# HNH endonuclease from Mesorhizobium: an antibody Fv against its arginine-rich face

## The target and its site

The target is an HNH endonuclease from Mesorhizobium, a member of a family of nucleic-acid-cutting enzymes; the sequence here may be one domain of it. The binder is an antibody Fv, one heavy and one light variable domain. Every structure and every outcome on this page is computed, and none has been measured at the bench.

Target sequence: MPDTGGRRKRGSEWKLSNAHEVRQLVRVQCGLCNVRRWYQPGDLKEIFGDIEAELVGSKMSCERCGKHEFMHVETQNPTARERQGIRVRRLAEIRVIRRVLWRDED

Starting binder, heavy then light: VH: QVQLVQSGSEVKKPGASVTVSCKASGYTFTKHAIHWVRQAPGQGLEWIGWIDPDGGETNYGQKFEDRVSMTRETSISTAYMELRSLRSDDTAVYYCLTNILRGDELQAYWGQGTLVTVSS VL: DIQMTQSPSTLSASVGDRVTITCRASQTIKKGLAWYQQKPGKAPNILIYKADTLINGVPARFSGGGSGTEFTLTISGLQPDDFATYYCQQFGGFHPTFGQGTKVEIK

Co-folded model of the target and the binder:
Amino acid sequence: MPDTGGRRKRGSEWKLSNAHEVRQLVRVQCGLCNVRRWYQPGDLKEIFGDIEAELVGSKMSCERCGKHEFMHVETQNPTARERQGIRVRRLAEIRVIRRVLWRDED
Amino acid sequence: QVQLVQSGSEVKKPGASVTVSCKASGYTFTKHAIHWVRQAPGQGLEWIGWIDPDGGETNYGQKFEDRVSMTRETSISTAYMELRSLRSDDTAVYYCLTNILRGDELQAYWGQGTLVTVSS
Amino acid sequence: DIQMTQSPSTLSASVGDRVTITCRASQTIKKGLAWYQQKPGKAPNILIYKADTLINGVPARFSGGGSGTEFTLTISGLQPDDFATYYCQQFGGFHPTFGQGTKVEIK
Repeated sequence: MPDTGGRRKRGSEWKLSNAHEVRQLVRVQCGLCNVRRWYQPGDLKEIFGDIEAELVGSKMSCERCGKHEFMHVETQNPTARERQGIRVRRLAEIRVIRRVLWRDED
Repeated sequence: QVQLVQSGSEVKKPGASVTVSCKASGYTFTKHAIHWVRQAPGQGLEWIGWIDPDGGETNYGQKFEDRVSMTRETSISTAYMELRSLRSDDTAVYYCLTNILRGDELQAYWGQGTLVTVSS
Repeated sequence: DIQMTQSPSTLSASVGDRVTITCRASQTIKKGLAWYQQKPGKAPNILIYKADTLINGVPARFSGGGSGTEFTLTISGLQPDDFATYYCQQFGGFHPTFGQGTKVEIK
């Protein structure tokens, strides 16, 4: 039978909650501009919901070129040595702005 | 005019190290990654790695990770690639390059190449 | 890493011919593919990026196609200046790897 060609078997998704549970980081890189950022899966889950980690790239734009179509995403568990060179971008706050709209009754 | 000018050719013995420099001009050096690519005589192109000059972050090809170091000096707009523990199959022309995207228009700029010869 | 396989390795053609070069990725790279032309003794020149977007100044006889894992470079009406080696490069993964190259030779 045909193989899907992915790293995972068909029928399973690696979601942000899964990555968070096993203490992975999410590495996001623009393939065109080579801007790379590291995130906590739990922070991304709070922003985007518990989506598949691979879909995070489609939800983000490169801060250098503004494009989203070349964003590559991978969950990683860096070694202790690698972590010394990593600065994780953390969620500080989500602000909710309420706007009031009115209409006249007919 | 965007220009990348590389250091001159080198002859090395196996086990030595080589450093190739790449001086950039004509654009904001820190805004665009510098890639390093090599080409052995009569062979294809092989990507070695890139450096983001803004913070010095690097990404190396798996084949080179234990032997390559990429650095830059922003004050003189120059990138460097060091390849250690040289072998005869490291004989190649080494290129630096940058891609500059303005809107949807991409322009790619390559250095002139640096021949590194490794012979016993 | 994502492996790129080009075919054919060598292609013999005459001026005026239509030639097609194929590049296959070991996994999906969406449209993250570029094509380069290289002449002997010179650095490569980029022709196409995003699989099908022609670089400004590249002749219109060059076109690119494909997405996912299968990509083509087509030269419609081959000219003497087009006898060169062509490479694809993917930038849909973390390590932007090259295909092994296709040499286009005069018949």

Residues are numbered sequentially along each chain shown, not by an antibody scheme.

The site is built mostly from target strands around Gln29 and from Asn34 to Trp38, with loops at Gly31 to Cys33, Arg64 to Lys67 and Phe70. It is rich in positive charge (Arg36, Arg37, Arg64, Lys67, Arg87), with polar Asn34 among the arginines and greasier patches at Leu32 and Phe70.

In the starting model, heavy Ala33 and Trp50 pack on target Asn34, and heavy His35 hydrogen-bonds to it. Heavy Asp52, Glu57 and Asp104 form salt bridges with target Arg64, Arg36 and Lys67. Light Phe91 and Phe94 cover the other side, from Gly31 and Phe70 to Gln29 and His72. Each round below tests changes against the baseline, the running best design.

## Heavy-chain loops over Asn34, Arg64 and Leu32

Round 1 makes two heavy-chain changes, p.Ala33Lys in CDR-H1 and p.Thr58Leu in CDR-H2. The pair is predicted to bind much more weakly, so the baseline stays. Ala33 packs on target Asn34, while Thr58 only grazes Arg36. The model cannot place either new side chain reliably, so the contacts do not explain the loss. Lysine's greater size and its charge may suit the spot beside Asn34 poorly, but the two changes are not separated.

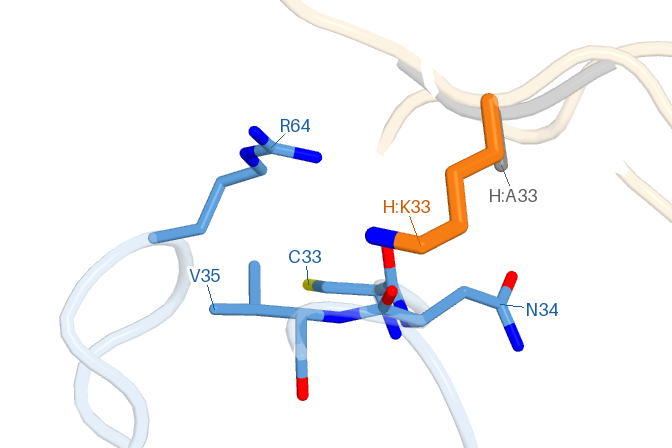
Heavy p.Ala33Lys laid onto the earlier design's pose, with the old side chain in gray, the new one in orange and target Cys33, Asn34, Val35 and Arg64 in blue. Here and below, any dashes link polar atoms that lie close in one sampled model; the description keeps to bonds found in a majority of the models.

Round 2 pairs heavy p.Lys31Glu in CDR-H1 with heavy p.Asp52Glu in CDR-H2. Together they are predicted to diminish binding, and the baseline is kept. Lys31 has only slight contact with target Arg64, whereas Asp52 forms a salt bridge with it. Neither glutamate has a dependable modelled position. Both are acids near a basic arginine, so charge alone does not account for the result; the extra length of glutamate at 52 is one possible factor.

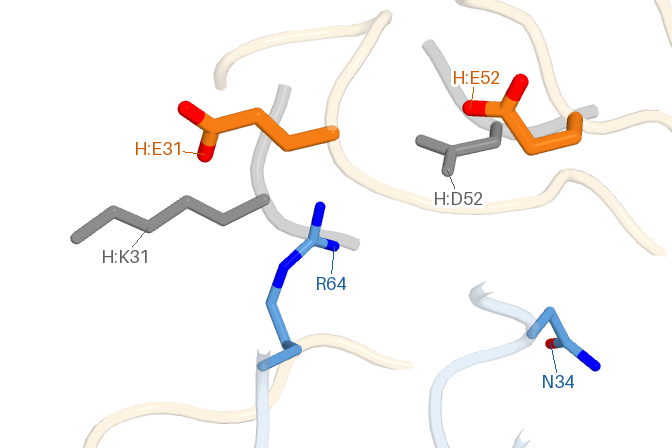
Heavy p.Asp52Glu and p.Lys31Glu, shown with target Asn34 and Arg64.

Round 3 tests one change in CDR-H3, heavy p.Leu106Tyr. Predicted binding is about level, and the change is not carried forward. Leu106 makes only marginal contact with target Leu32; Tyr106 packs against it, probably because its aromatic ring is larger. Heavy Asp54 also gains a salt bridge with Arg64. These additions look favorable, yet they bring no predicted gain here.

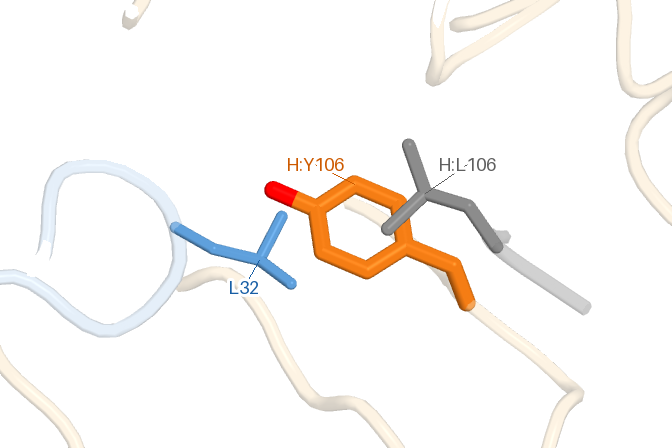
Heavy p.Leu106Tyr, shown with target Leu32.

## The Arg36 edge and light-chain CDR-L3

Round 4 combines heavy p.Asn59Asp in CDR-H2 with light p.Phe94Val in CDR-L3. The pair is predicted to boost binding, and both changes enter the baseline. Asn59 hydrogen-bonds to and packs on target Arg36; Asp59 forms a salt bridge with it instead. Val94 keeps the packing on Gln29 and His72 but gives up Phe94's contacts with Arg27, Val73 and Glu74 and its backbone hydrogen bond to Gln29. Heavy Glu57 also stops packing on Arg36. The opposite charges at 59 and Arg36 are a likely contributor, though the round does not isolate them.

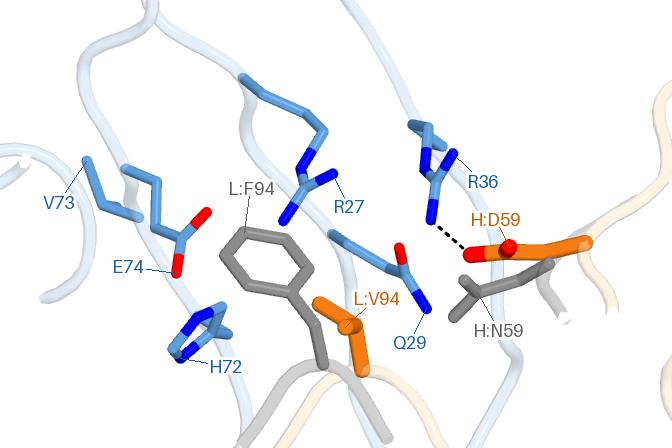
Light p.Phe94Val and heavy p.Asn59Asp, shown with target Arg27, Gln29, Arg36, His72, Val73 and Glu74.

Round 5 joins heavy p.Ala33Pro to light p.Pro96Tyr in CDR-L3. The result is predicted to be on a par with the baseline, which stands. Ala33 now has only light contact with target Cys33 and Asn34, and Pro33 packs on Asn34. Light Pro96 has no steady contact, while Tyr96 both packs on Asn34 and hydrogen-bonds to it. The contacts improve on paper, and nothing in them shows why the prediction does not follow.

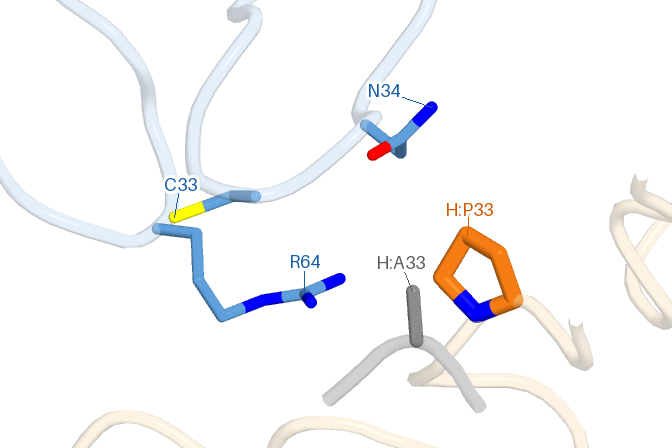
Heavy p.Ala33Pro, shown with target Cys33, Asn34 and Arg64.

Round 6 changes heavy p.Trp50Tyr in CDR-H2 and light p.Gly92Asn in CDR-L3. This version is predicted to bind more weakly, and neither change is kept. Trp50 packs on target Asn34 and Arg36. Tyr50 still packs on Asn34 and hydrogen-bonds to its backbone, but loses Arg36, perhaps because its ring system is smaller. Light Asn92 makes only slight contact with Glu69 and His72, little more than Gly92 does with His72. Heavy Glu57 regains packing on Arg36, which does not rescue the pair.

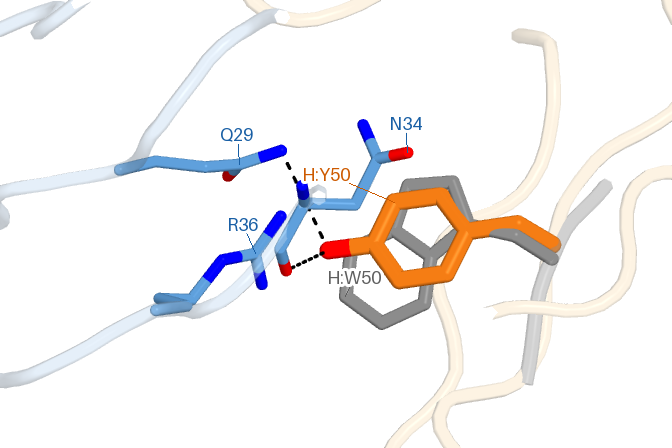
Heavy p.Trp50Tyr, shown with target Gln29, Asn34 and Arg36.

Round 7 puts heavy p.Lys31Asp together with heavy p.Leu106Tyr. Binding is predicted to be essentially unchanged, so the baseline remains. Lys31 barely reaches target Arg64; Asp31 packs on it, forms a salt bridge and adds a backbone hydrogen bond, consistent with opposite charges meeting. Tyr106 again packs on Leu32. Heavy His32 gains packing on Arg64, heavy Glu57 gains packing on Trp38, and light Phe91 gains a backbone hydrogen bond to His72. Why so many new contacts leave the prediction flat is unclear.

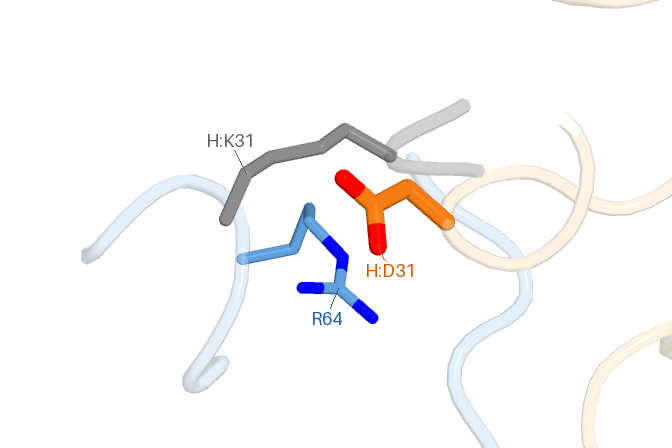
Heavy p.Lys31Asp, shown with target Arg64.

Round 8 makes light p.Pro96Tyr alone. It is predicted to bind more tightly and becomes part of the baseline. Pro96 has no steady contact with the target, whereas the Tyr96 side chain hydrogen-bonds to the backbone of Leu32 and also bonds to Asn34. Light Val94 gains a backbone hydrogen bond to Gln29. As the only change, Tyr96 earns the credit, plausibly through its polar hydroxyl.

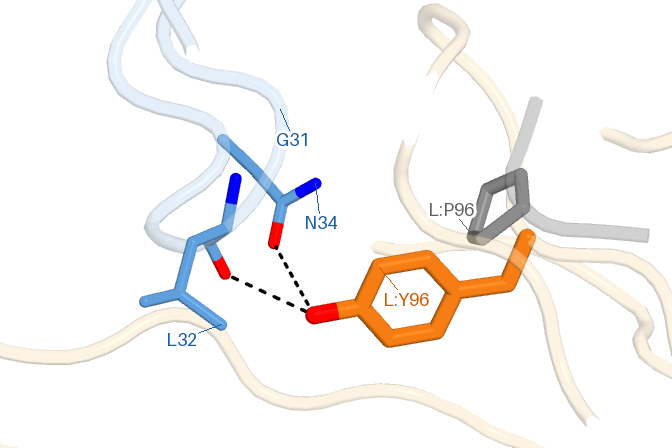
Light p.Pro96Tyr, shown with target Gly31, Leu32 and Asn34.

## Phe70, and the polar anchors at Asn34 and Arg36

Round 9 tests light p.Lys50Ile in CDR-L2. Predicted binding barely moves, and the lysine stays. Lys50 packs on target Phe70 but sits near the like charge of Lys67; Ile50 packs on both. Meanwhile heavy Trp50 loses its packing on Asn34, and light Tyr96 loses its hydrogen bond to the Leu32 backbone. Relief from the like charge may be offset by those losses.

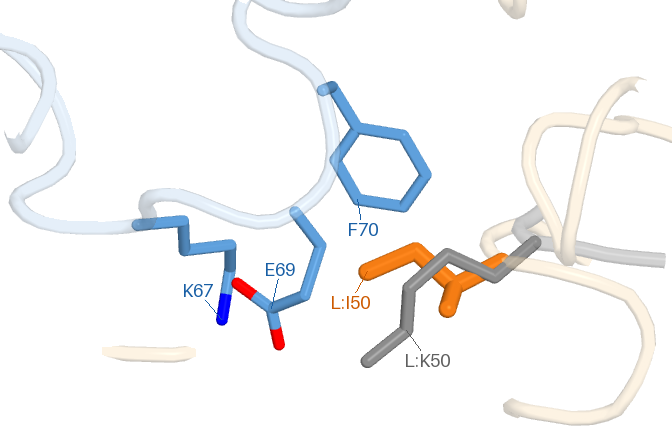
Light p.Lys50Ile, shown with target Lys67, Glu69 and Phe70.

Round 10 combines heavy p.Asp59Tyr with light p.Tyr96Asn. The pair is predicted to diminish binding severely, and the baseline holds. Asp59's salt bridge with target Arg36 gives way to packing by Tyr59. Asn96 only brushes Gly31, losing Tyr96's bonds to Leu32 and Asn34. Around them, heavy Trp50 swaps its packing on Arg36 for contacts with Gly31 and Leu32 and a hydrogen bond to Asn34, while heavy Ala33 and His35 lose their contacts with Asn34. Loss of the charge pair and of the tyrosine's polar bonds probably both matter, in unknown shares.

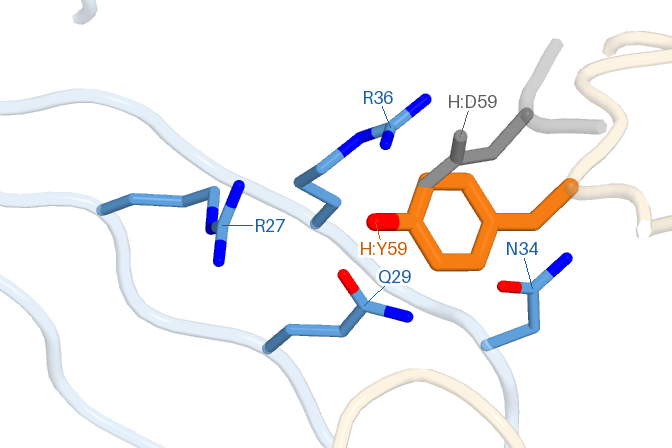
Heavy p.Asp59Tyr, shown with target Arg27, Gln29, Asn34 and Arg36.

Round 11 returns to the same positions with heavy p.Asp59Ala and light p.Tyr96Phe. It is expected to hurt binding, and neither change is adopted. Ala59 retains only faint contact with target Arg36, without the salt bridge. Phe96 keeps an aromatic ring but lacks the hydroxyl, and the bonds to Leu32 and Asn34 disappear, leaving slight contact with Gly31 and Asn34. Lost polarity and charge are the likely reasons, again without a way to divide them.

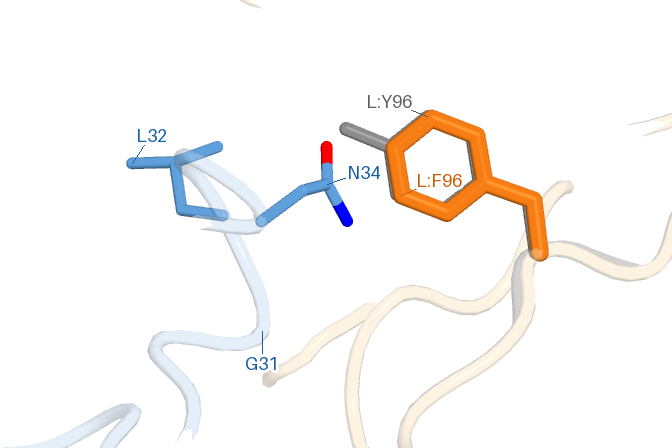
Light p.Tyr96Phe, shown with target Gly31, Leu32 and Asn34.

## CDR-H1 along Asn34 and Arg64

Round 12 makes three CDR-H1 changes in the heavy chain: p.Lys31Arg, p.Ala33Pro and p.His35Thr. The set is predicted to boost binding, and all three join the baseline. Arg31 packs on target Arg64 and makes a backbone hydrogen bond to it, despite their like charges. Pro33 packs on Val35 as well as Asn34, and Thr35 preserves the hydrogen bond that His35 makes to Asn34. Heavy His32 now packs on Arg64, Trp50 hydrogen-bonds to the Asn34 backbone, and Asp54 makes a backbone hydrogen bond to Arg87. Light Val94 loses its backbone bond to Gln29, and Tyr96 its bond to the Leu32 backbone. The broader contact is a reasonable explanation, but no single change can claim it.

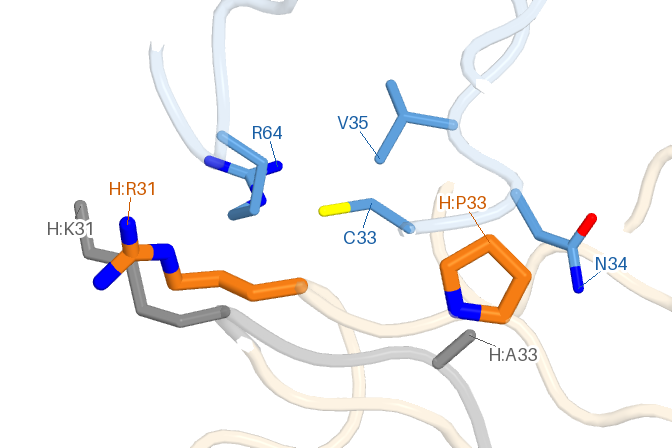
Heavy p.Ala33Pro and p.Lys31Arg, shown with target Cys33, Asn34, Val35 and Arg64.

Round 13 pairs heavy p.Arg31Trp with light p.Lys50Ile. The prediction shows no real difference, and the baseline is retained. Trp31 keeps the packing and backbone hydrogen bond to target Arg64 while removing the like charge. Ile50 packs on Leu32 and Phe70, where Lys50 packs on Phe70 alone. In exchange, heavy His32 loses its packing on Arg64 and light Tyr49 its packing on Leu32, which may balance the account.

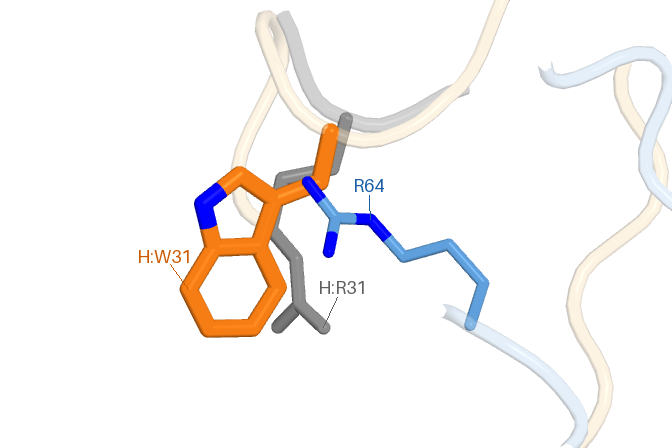
Heavy p.Arg31Trp, shown with target Arg64.

## CDR-H3 and the two chains around Leu32

Round 14 changes heavy p.Thr35Ser in CDR-H1 and heavy p.Leu101Lys in CDR-H3. Together they are predicted to bind more weakly, so both are dropped. Ser35 keeps the hydrogen bond to target Asn34. Lys101 still packs on Leu32 and Cys65 but loses Leu101's packing on Lys67, as might be expected when two positive charges face each other. Heavy Leu106 gains packing on Leu32, while His32 loses Arg64 and Asp54 loses its backbone bond to Arg87.

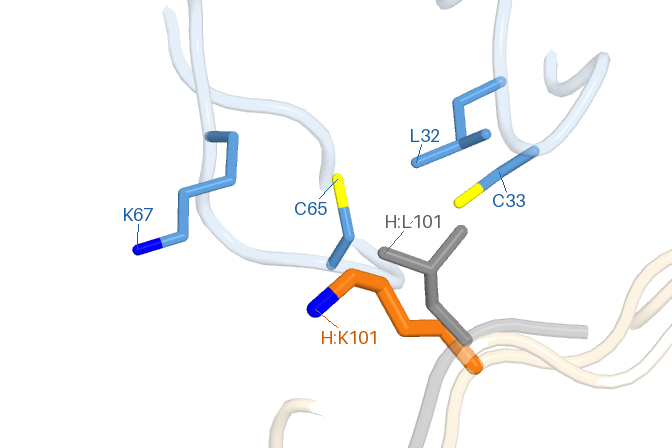
Heavy p.Leu101Lys, shown with target Leu32, Cys33, Cys65 and Lys67.

Round 15 brings together heavy p.Arg31Asp and heavy p.Leu106Tyr. The pair is predicted to bind more tightly, and both changes move into the baseline. Asp31 keeps Arg31's packing and backbone hydrogen bond to target Arg64, and replaces a like charge with a salt bridge. Leu106 has no steady contact, whereas the Tyr106 side chain packs on Leu32 and hydrogen-bonds to its backbone. Heavy Asn99 loses its own bond to that backbone. Better charge matching is a likely part of the gain, but the same two residues are neutral together in round 7, so the surrounding sequence seems to matter.

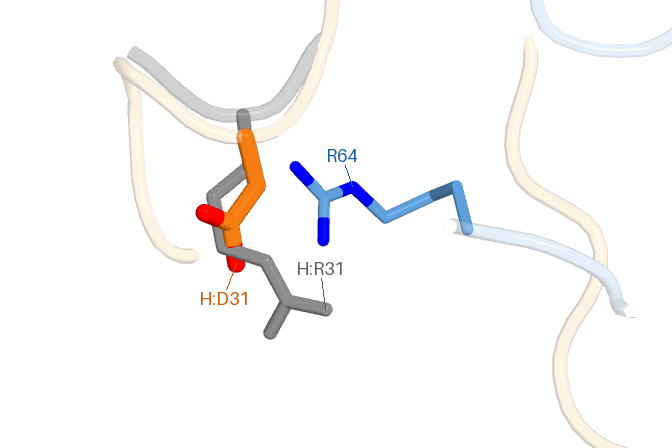
Heavy p.Arg31Asp, shown with target Arg64.

Round 16 alters two light-chain CDR-L3 residues, p.Phe91Ser and p.Tyr96Val. The pair is predicted to bind far more weakly, and the baseline is unchanged. Phe91 packs on target Gly31, Leu32 and Phe70; Ser91 keeps only Gly31, along with the backbone hydrogen bond to His72. Val96 has no steady contact, so Tyr96's packing on Asn34 and its bonds to Asn34 and the Gly31 backbone vanish. Heavy Thr35 and Trp50 also lose contacts with Asn34, though heavy Asn99 gains a hydrogen bond there. Losing a large aromatic and a polar tyrosine together plausibly explains the drop.

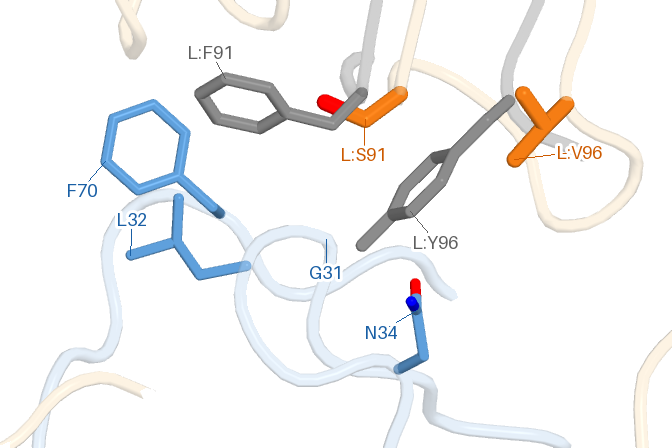
Light p.Phe91Ser and p.Tyr96Val, shown with target Gly31, Leu32, Asn34 and Phe70.

## The final design

The best design overall is the one from round 15, predicted to bind far more tightly than the start. It carries heavy p.Lys31Asp, p.Ala33Pro, p.His35Thr, p.Asn59Asp and p.Leu106Tyr, with light p.Phe94Val and p.Pro96Tyr.

Final binder, heavy then light: VH: QVQLVQSGSEVKKPGASVTVSCKASGYTFTDHPITWVRQAPGQGLEWIGWIDPDGGETDYGQKFEDRVSMTRETSISTAYMELRSLRSDDTAVYYCLTNILRGDEYQAYWGQGTLVTVSS VL: DIQMTQSPSTLSASVGDRVTITCRASQTIKKGLAWYQQKPGKAPNILIYKADTLINGVPARFSGGGSGTEFTLTISGLQPDDFATYYCQQFGGVHYTFGQGTKVEIK

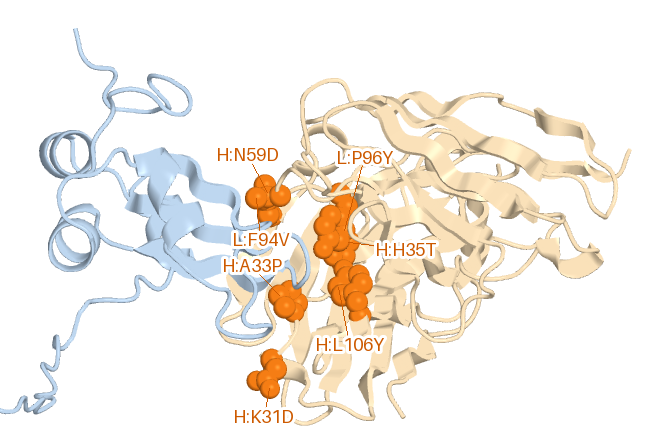
The whole final complex, with the target in pale blue, the binder in pale orange and the side chains that differ from the start as orange spheres.

## What this target wants from a binder

The predictions favor a binder that meets the target's arginines with acids and Asn34 with polar or compact side chains. The clearest lesson is light position 96: tyrosine helps on its own, and asparagine, phenylalanine and valine each appear in a losing pair that forfeits its hydrogen bonds. A side chain there should combine a ring with a polar group.

At heavy 59, aspartate suits Arg36, and both rounds that remove it do worse, though light 96 changes alongside it each time. At heavy 31, aspartate pairs well with Arg64, but its benefit appears only in the later background; lysine, arginine and tryptophan are tolerated in some contexts, and glutamate remains unresolved. Heavy 106 tells a similar story: tyrosine reaches Leu32, yet is neutral at first.

Near Asn34, the predictions favor compact proline at heavy 33 and threonine at heavy 35, with credit shared among changes. A lysine at heavy 33 is best avoided. Large aromatics look worth keeping at heavy 50 and light 91, and leucine at heavy 101, since their replacements all sit in losing pairs. Light 50 is permissive, with lysine and isoleucine faring alike. Valine at light 94 is compatible with a strong prediction, but its own effect is untested.

Above all, avoid placing new positive charge against Lys67, or trading away the polar contacts to Asn34 and Arg36 for bulk alone. More contacts do not guarantee a better prediction: several rounds add them and gain nothing.